# Editing a minibinder against a bacterial YdhG-like domain

A tyrosine in one of the target's loops stood out at this site, with the face of a binder helix gathered around it. The target was a bacterial YdhG-like domain-containing protein, possibly just one domain of it, and its partner was a 91-residue minibinder. Nothing was measured in a lab: the structures and all effects on binding were a model's predictions.

Target sequence: MQSNAKNVTDYLEEVPAERKAALTQLHNLCCILLTSFEESMQYGGPCYSRDGEVEVGFASQKNFIGLYILRTDVMNAHRDLLKVKGVSVGKGCIRYSKPEKIDFKVVEMMLKATQESRGVIC

Starting binder: MTEEQFKAIIEKIADVLRELGGNFGYDEESVKKVAEMVREYFEGLTMKQLMALQALSGRKVNQLEKEGAEKFKILIYDVTLLVVEYFQLHQ

Predicted starting complex, target first:
């Protein structure tokens, strides 16, 4: 779902019911772990910026939940942990076929690594 | 993403779909074929530009479906989404 919501709270009310719990958990983890980041709605979903640069985002897309981790060193360090059924990984994106495919322990690791990263933004 | 860049991508996708004569099957090989035919339009795009293209195209699908637009018009944006996903995964 591509949203025109002005804030993340409104966005989370608009997402499909079956995805709402997982997206709320992604939101909670981002808020807790990305302490120096500014939250905003960009590219149709919640985004987290540091020094004016978006580094993390997530969205309820038509056929999947997308998690975007744009620091390439973070993605490269965690790529092997994401090689599981129902999860597709690109250069700076992770596609989850269903909300139950999200391994929140790996998400937590990636967000902690993002907080510390100054790697190349893809 | 500029409006001109978005329009250029949409028009190229439309041209490719016309060339294929309605033989788009939604399978992985069909997506790959279209993606390779339009690759030059996606070269150099950042992940954020691909995310912008996803957002713009998804809104167009929603709008056109609500309007009851012709199937080919909707197909152009559906295929654009699949191609964006292809390049997000295969760069």
């Amino acid at each position: 779902m591509q949203s025109n919501a002005k804030n993340v709270t409104d966005y989370l009310e608009e997402v499909p019911a079956e995805r709402k719990a997982a997206l709320t958990q992604l939101h909670n983890l981002c808020c807790i772990l990305l302490t120096s980041f500014e939250e905003s709605m960009q590219y149709g979903g919640p985004c987290y910026s540091r020094d004016g640069e978006v580094e993390v985002g997530f969205a309820s897309q038509k056929n999947f939940i997308g998690l975007y981790i744009l620091r390439t060193d973070v993605m490269n360090a965690h790529r092997d942990l994401l090689k599981v059924k129902g999860v597709s990984v690109g250069k700076g994106c992770i596609r989850y076929s269903k909300p139950e495919k999200i391994d929140f322990k790996v998400v937590e690791m990636m967000l902690k690594a993002t907080q510390e990263s100054r790697g190349v933004i893809c | 993403m500029t409006e001109e860049q978005f329009k250029a991508i949409i028009e190229k996708i439309a041209d490719v779909l016309r060339e294929l004569g309605g033989n788009f099957g939604y399978d992985e090989e069909s997506v790959k074929k279209v993606a390779e035919m339009v690759r030059e339009y996606f070269e150099g795009l950042t992940m954020k530009q691909l995310m912008a293209l996803q957002a713009l195209s998804g809104r167009k699908v929603n709008q056109l479906e609500k309007e009851g637009a012709e199937k080919f018009k909707i197909l152009i944006y559906d295929v654009t989404l699949l191609v964006v996903e292809y390049f997000q995964l295969h760069q």

On binder helix 3, Lys48, Met51, Ala52 and Ala55 lay against that tyrosine, Tyr43, while Met47 met the target around Leu70 and Cys122. On helix 4, Asp78 and Glu85 formed salt bridges with target Lys62 and Arg95, respectively. A script chose the edits for each trial and applied them to the template, the best design so far. Edits were carried forward only if they improved on it.

## Trial 1: A52Y and Q88F

Together, A52Y and Q88F were predicted to weaken binding greatly. On helix 3, Tyr52 rested against target Tyr43 as the alanine had. On helix 4, Phe88 kept the glutamine's contact with target Cys93 and its backbone hydrogen bond to Lys91, and also reached Tyr68. Binder Met47 lost target Cys93, and binder Leu89 lost target Val89. The rings may have crowded their neighbours, though this trial could not separate their effects.

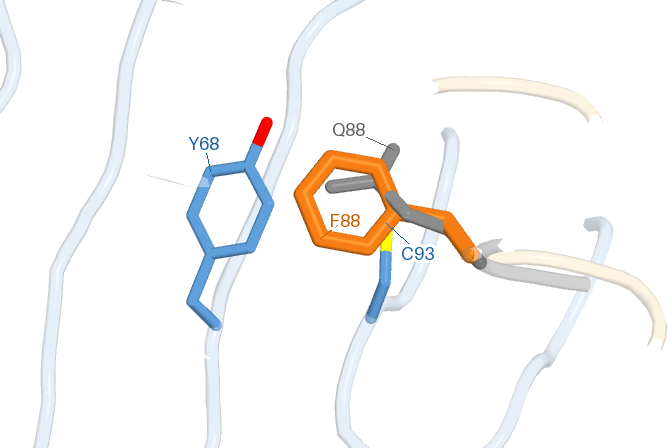
Q88F, with the old side chain in gray, the new one in orange, and target Tyr68 and Cys93 in blue. Throughout, dashed lines are the polar contacts of just the one model drawn; only those that persist from model to model count as bonds in the text.

## Trial 2: R59Q

R59Q left predicted binding about the same. Arginine and glutamine both hydrogen-bonded to target Asn4 from this helix 3 position, which suggested that a neutral polar group could serve as well as a positive one. The template kept Arg59.

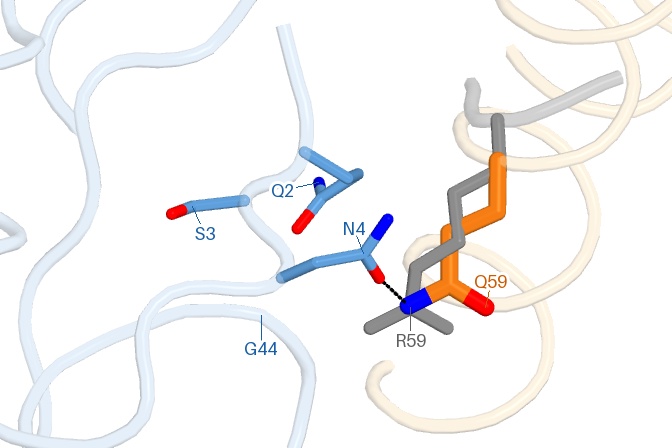
R59Q beside target Gln2, Ser3, Asn4 and Gly44.

## Trial 3: Q54N and A55S

The helix 3 pair Q54N and A55S made no clear difference to predicted binding. Gln54 had lain against target Gln61 and hydrogen-bonded to Tyr68, whereas the shorter Asn54 only grazed Gln2 and Gln61. Ser55 stayed on target Tyr43, like the alanine. Binder Asp78 also lost its salt bridge to target Lys62. The contacts did not explain why these losses cost so little.

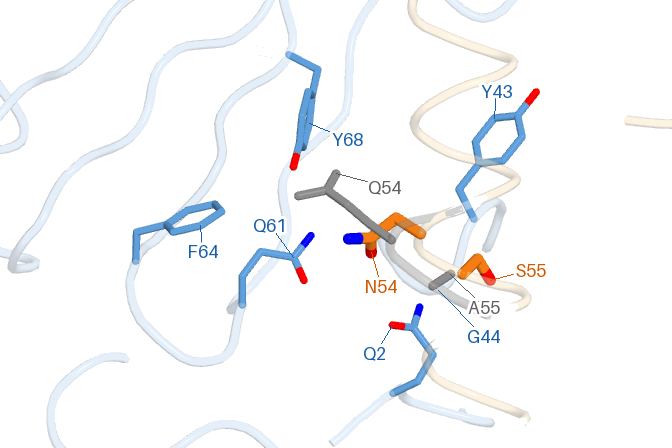
Q54N and A55S with target residues including Tyr43, Gln61 and Tyr68.

## Trial 4: Q54E

Q54E was predicted to strengthen binding and entered the template. Glu54 kept the glutamine's contact with target Gln61 and its hydrogen bond to Tyr68, and added a hydrogen bond to Gln61. A carboxylate with the same reach as the amide was plausibly a better acceptor for these donors. Elsewhere, binder Met51 gained contact with target Leu70, and binder Glu85 traded its salt bridge with target Arg95 for a backbone hydrogen bond.

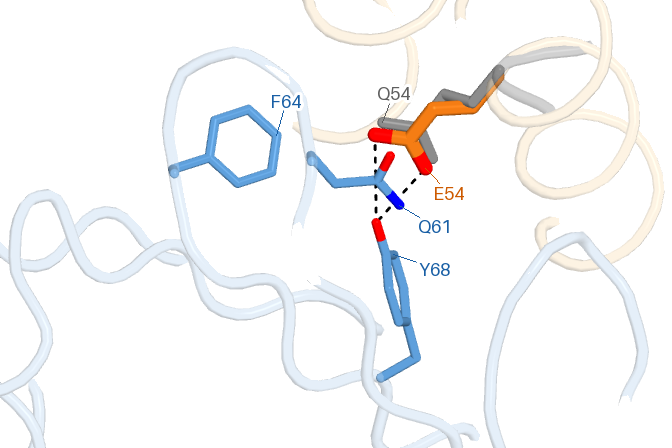
Q54E with target Gln61, Phe64 and Tyr68.

## Trial 5: E54D and L81F

Predicted binding weakened sharply with E54D and L81F. Asp54 kept the charge but, being a carbon shorter, lost the hydrogen bonds to target Gln61 and Tyr68. On helix 4, Phe81 leaned on target Lys62 as the leucine had. Binder Lys48 lost a hydrogen bond to the backbone of target Val54, and binder Met51 came off target Leu70. A poorly partnered charge may have been costly, but the bulkier Phe81 could also have contributed.

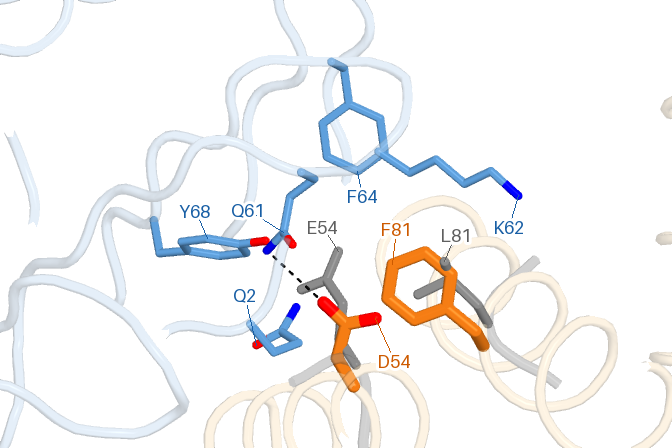
E54D and L81F near target Gln61, Lys62, Phe64 and Tyr68.

## Trial 6: V61I

The conservative helix 3 edit V61I was predicted to weaken binding. Val61 had only brushed target Lys62, and Ile61 made no lasting contact with the target, while binder Glu85 gained packing against target Arg95. These small shifts offered no clear explanation.

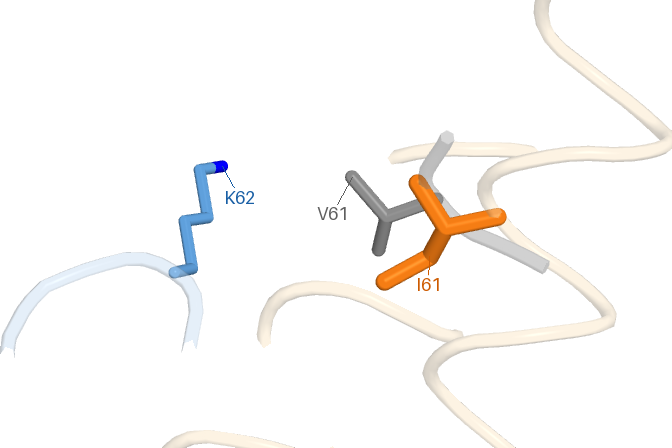
V61I next to target Lys62.

## Trial 7: K48V

With K48V, binding was predicted to weaken. From helix 3, Lys48 had stretched along target Tyr43, Val54 and Leu70, forming a salt bridge with Glu53 and a hydrogen bond to the Val54 backbone. Valine retained only the packing against Tyr43 and Val54, and binder Met51 lost target Leu70. This patch seemed to suit lysine's combination of a long hydrocarbon stem and a charged tip.

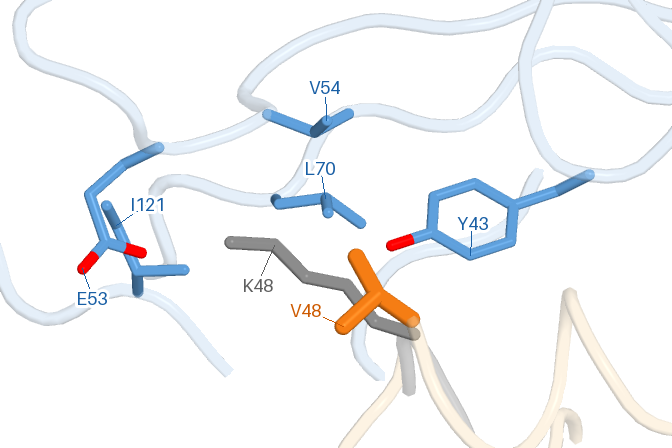
K48V among target Tyr43, Glu53, Val54, Leu70 and Ile121.

## Trial 8: K48R and Q88R

Introducing arginines through K48R and Q88R was predicted to weaken binding severely. The binder could no longer be placed reliably, so there were no new contacts to interpret. In the template, Lys48 had paired with target Glu53, and Gln88 had made only glancing contact around target Tyr68 and Cys93. Conserving the charge at position 48 did not protect this pair, and either arginine might have been responsible.

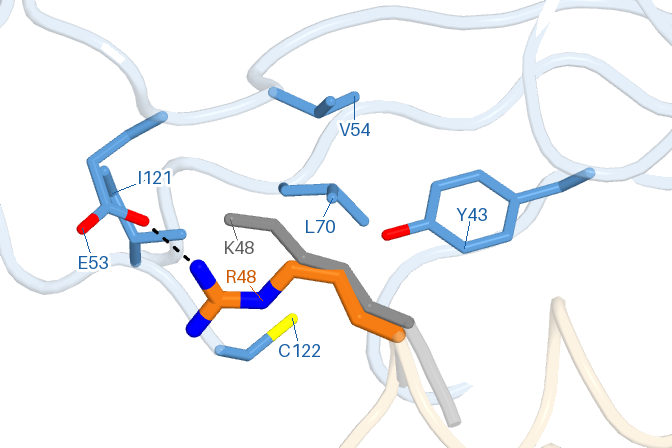
K48R with target residues including Tyr43, Glu53, Val54 and Leu70.

## Trial 9: L82A and Q88E

Predicted binding held steady with L82A and Q88E, both on helix 4, and neither was kept. Leu82 had skimmed target Asn63, and alanine gave up that touch. Glu88 remained as loosely engaged as the glutamine, with target Arg95 now also within reach. Neither original side chain appeared to contribute much to this template's interface.

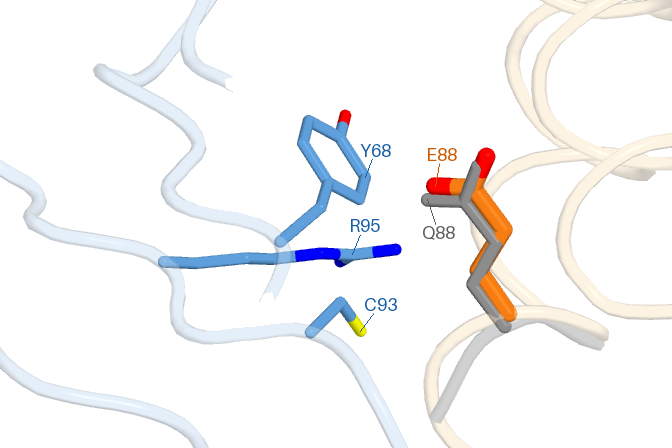
Q88E beside target Tyr68, Cys93 and Arg95.

## Trial 10: A52F and A55R

A52F combined with A55R was predicted to weaken binding. Both alanines had sat against target Tyr43. Phe52 extended this contact to target Gln42 and Cys47, while Arg55 hydrogen-bonded to the target backbone at Gln42, Gly45, Pro46 and Phe58. However, binder Lys48 lost its polar links to target Glu53 and Val54, and binder Met47 left target Leu70. The larger side chains probably shifted helix 3, gaining contacts at the expense of more useful ones.

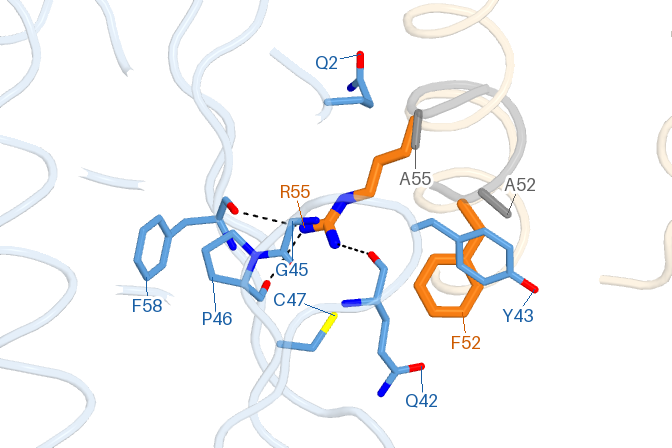
A52F and A55R with target Gln42, Tyr43, Gly45, Pro46, Cys47 and Phe58.

## Trial 11: D78K

The charge reversal D78K weakened predicted binding by a large margin. Asp78 on helix 4 had formed a salt bridge with target Lys62, whereas Lys78 found no stable partner. Since that bridge had disappeared in trial 3 at little cost, repulsion between the lysines was a likelier cause than loss of the bridge alone.

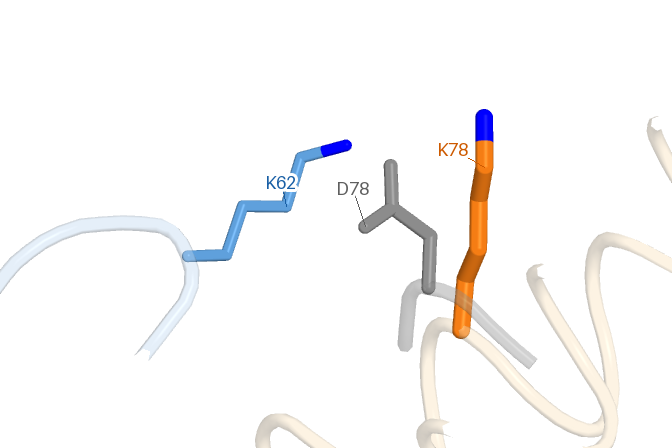
D78K and target Lys62.

## Trial 12: N62P and L89Y

Binding was predicted to be much weaker after N62P and L89Y. Pro62 lost the asparagine's faint contact with target Met1 and Gln2. On helix 4, Tyr89 kept the leucine's contacts with target Ser88, Val89 and Arg95, added Gly90 and Cys93, and hydrogen-bonded to the Arg95 backbone. Binder Glu85 and Lys48 lost their hydrogen bonds to target Arg95 and Val54, respectively. Proline may have distorted helix 3, or the tyrosine may have displaced helix 4.

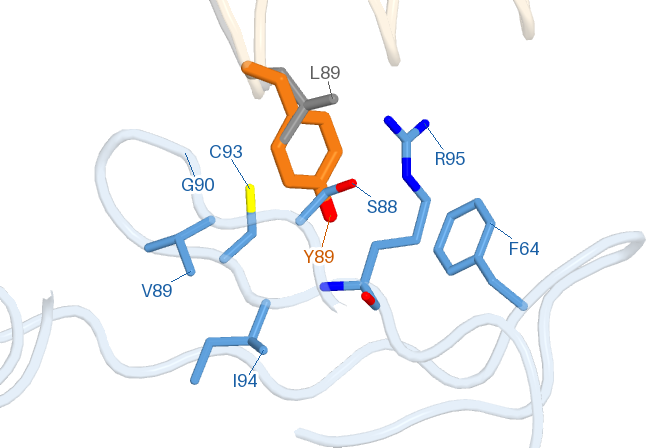
L89Y with target residues including Ser88, Val89, Gly90, Cys93 and Arg95.

## Trial 13: L81I and L89F

The helix 4 edits L81I and L89F were predicted to weaken binding. Ile81 lost the leucine's hold on target Lys62, while Phe89 spread beyond the old contacts onto target Gly90 and Cys93. On helix 3, Glu54 lost its hydrogen bond to target Tyr68 and its packing against Gln61, and Met51 lost target Leu70. Either edit may have altered how both helices were seated.

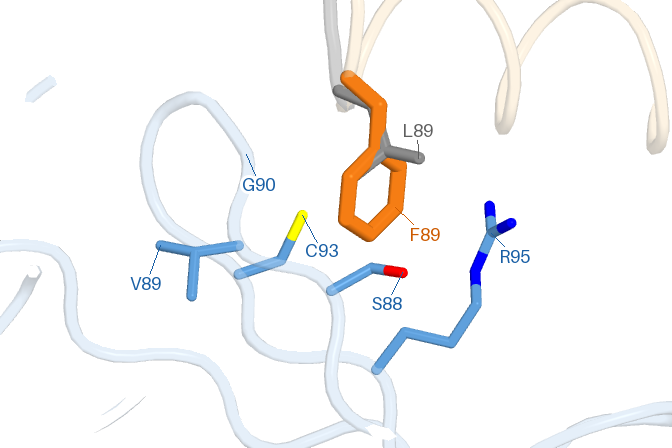
L89F near target Ser88, Val89, Gly90, Cys93 and Arg95.

## Trial 14: L81T

On its own, L81T was predicted to weaken binding. Like isoleucine, threonine failed to keep contact with target Lys62, and binder Lys48 also lost its hydrogen bond to target Val54. Both replacements branch close to the backbone, so leucine's shape was probably better suited to reaching the hydrocarbon part of Lys62.

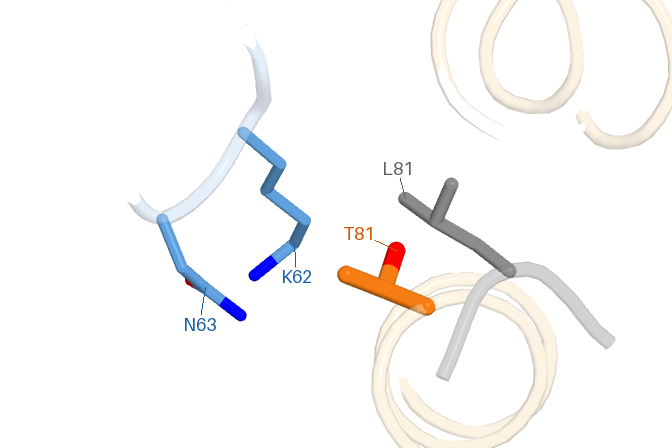
L81T beside target Lys62 and Asn63.

## Trial 15: M51Y and E54T

M51Y with E54T drastically weakened predicted binding. No dependable arrangement of the complex emerged. In the template, Met51 had nestled among target Tyr43, Tyr68 and Leu70, a helical turn from Glu54 and its hydrogen bonds. A rigid ring might not have fitted where methionine did, and threonine lacked glutamate's reach and charge, but neither effect was isolated.

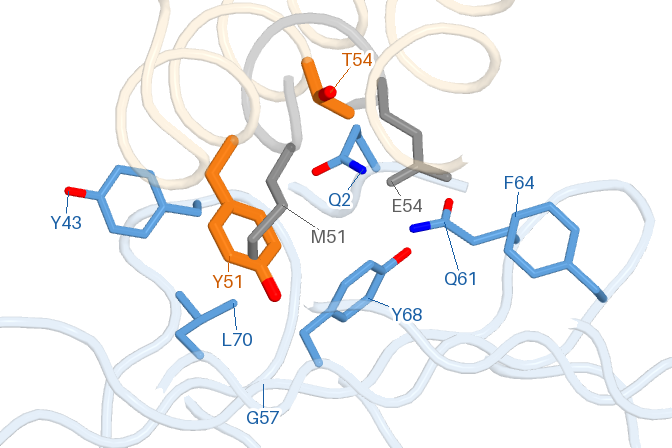
M51Y and E54T with target residues including Tyr43, Gln61, Tyr68 and Leu70.

## Trial 16: Q88Y

The single edit Q88Y was predicted to weaken binding greatly. Where glutamine had made only light contact, Tyr88 pressed against target Tyr68 and Cys93 and formed a backbone hydrogen bond with Lys91. Binder Glu85 lost its hydrogen bond to target Arg95. Together with trials 1 and 8, this suggested that position 88 tolerated bulk poorly, although the contacts did not account for the size of the effect.

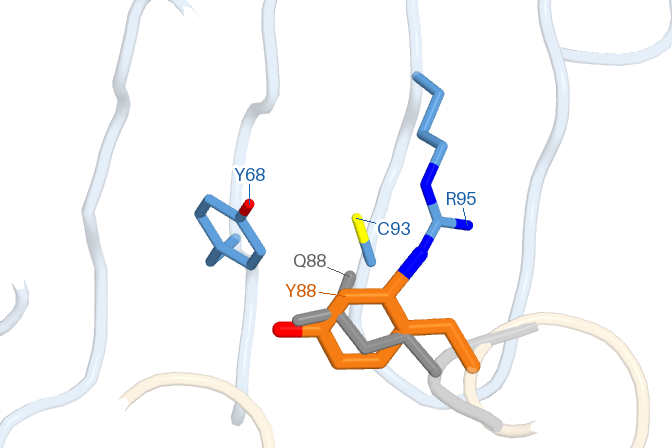
Q88Y with target Tyr68, Cys93 and Arg95.

## Trial 17: D15N and G58Y

D15N and G58Y together were predicted to strengthen binding, and both joined the template. Position 15, on helix 1, had no persistent target contact before or after. Gly58 on helix 3 had also made none, but Tyr58 lay against target Gln61 and Lys62. Covering this loop with a ring was the more plausible source of the gain, and replacing glycine may have steadied the helix, though a contribution from Asn15 could not be excluded.

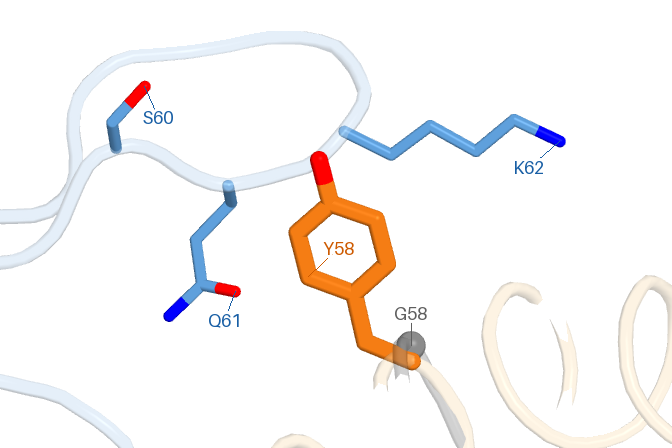
G58Y beside target Ser60, Gln61 and Lys62.

## The design with D15N, Q54E and G58Y

The best design overall carried D15N, Q54E and G58Y. It was predicted to bind far more strongly than the starting binder, and its interface was modelled with confidence.

Final binder: MTEEQFKAIIEKIANVLRELGGNFGYDEESVKKVAEMVREYFEGLTMKQLMALEALSYRKVNQLEKEGAEKFKILIYDVTLLVVEYFQLHQ

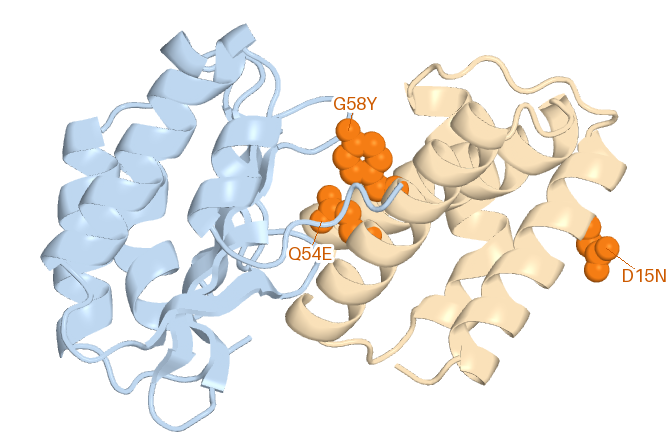
The whole final complex, with the target in pale blue, the binder in pale orange, and the side chains changed by D15N, Q54E and G58Y as orange spheres.

## What the target wanted from a binder

On helix 3, the predictions favored flexible hydrophobic side chains at Met47 and Met51 against target Leu70, and small residues at positions 52 and 55 over target Tyr43. They also favored lysine at 48 to reach target Glu53 and Val54, and glutamate at 54 to accept hydrogen bonds from target Gln61 and Tyr68. Tyrosine at 58 probably helped by covering target Gln61 and Lys62, while position 59 accepted arginine or glutamine.

On helix 4, the favored arrangement met target Lys62 with an acid at 78 and leucine at 81. Binder Glu85 lay against target Phe64, and binder Leu89 against target Ser88, Val89 and Arg95. Position 88 tolerated glutamine or glutamate.

Single edits argued against valine at binder position 48, isoleucine at 61, lysine at 78, threonine at 81 and tyrosine at 88. Rings at 51, 52, 81 or 89, arginine at 48, 55 or 88, aspartate or threonine at 54, and proline at 62 were disfavored only in pairs, so that evidence was less direct. Overall, the predictions favored matching reach and charge at existing contacts, and avoiding extra bulk where the binder already lay close to the target.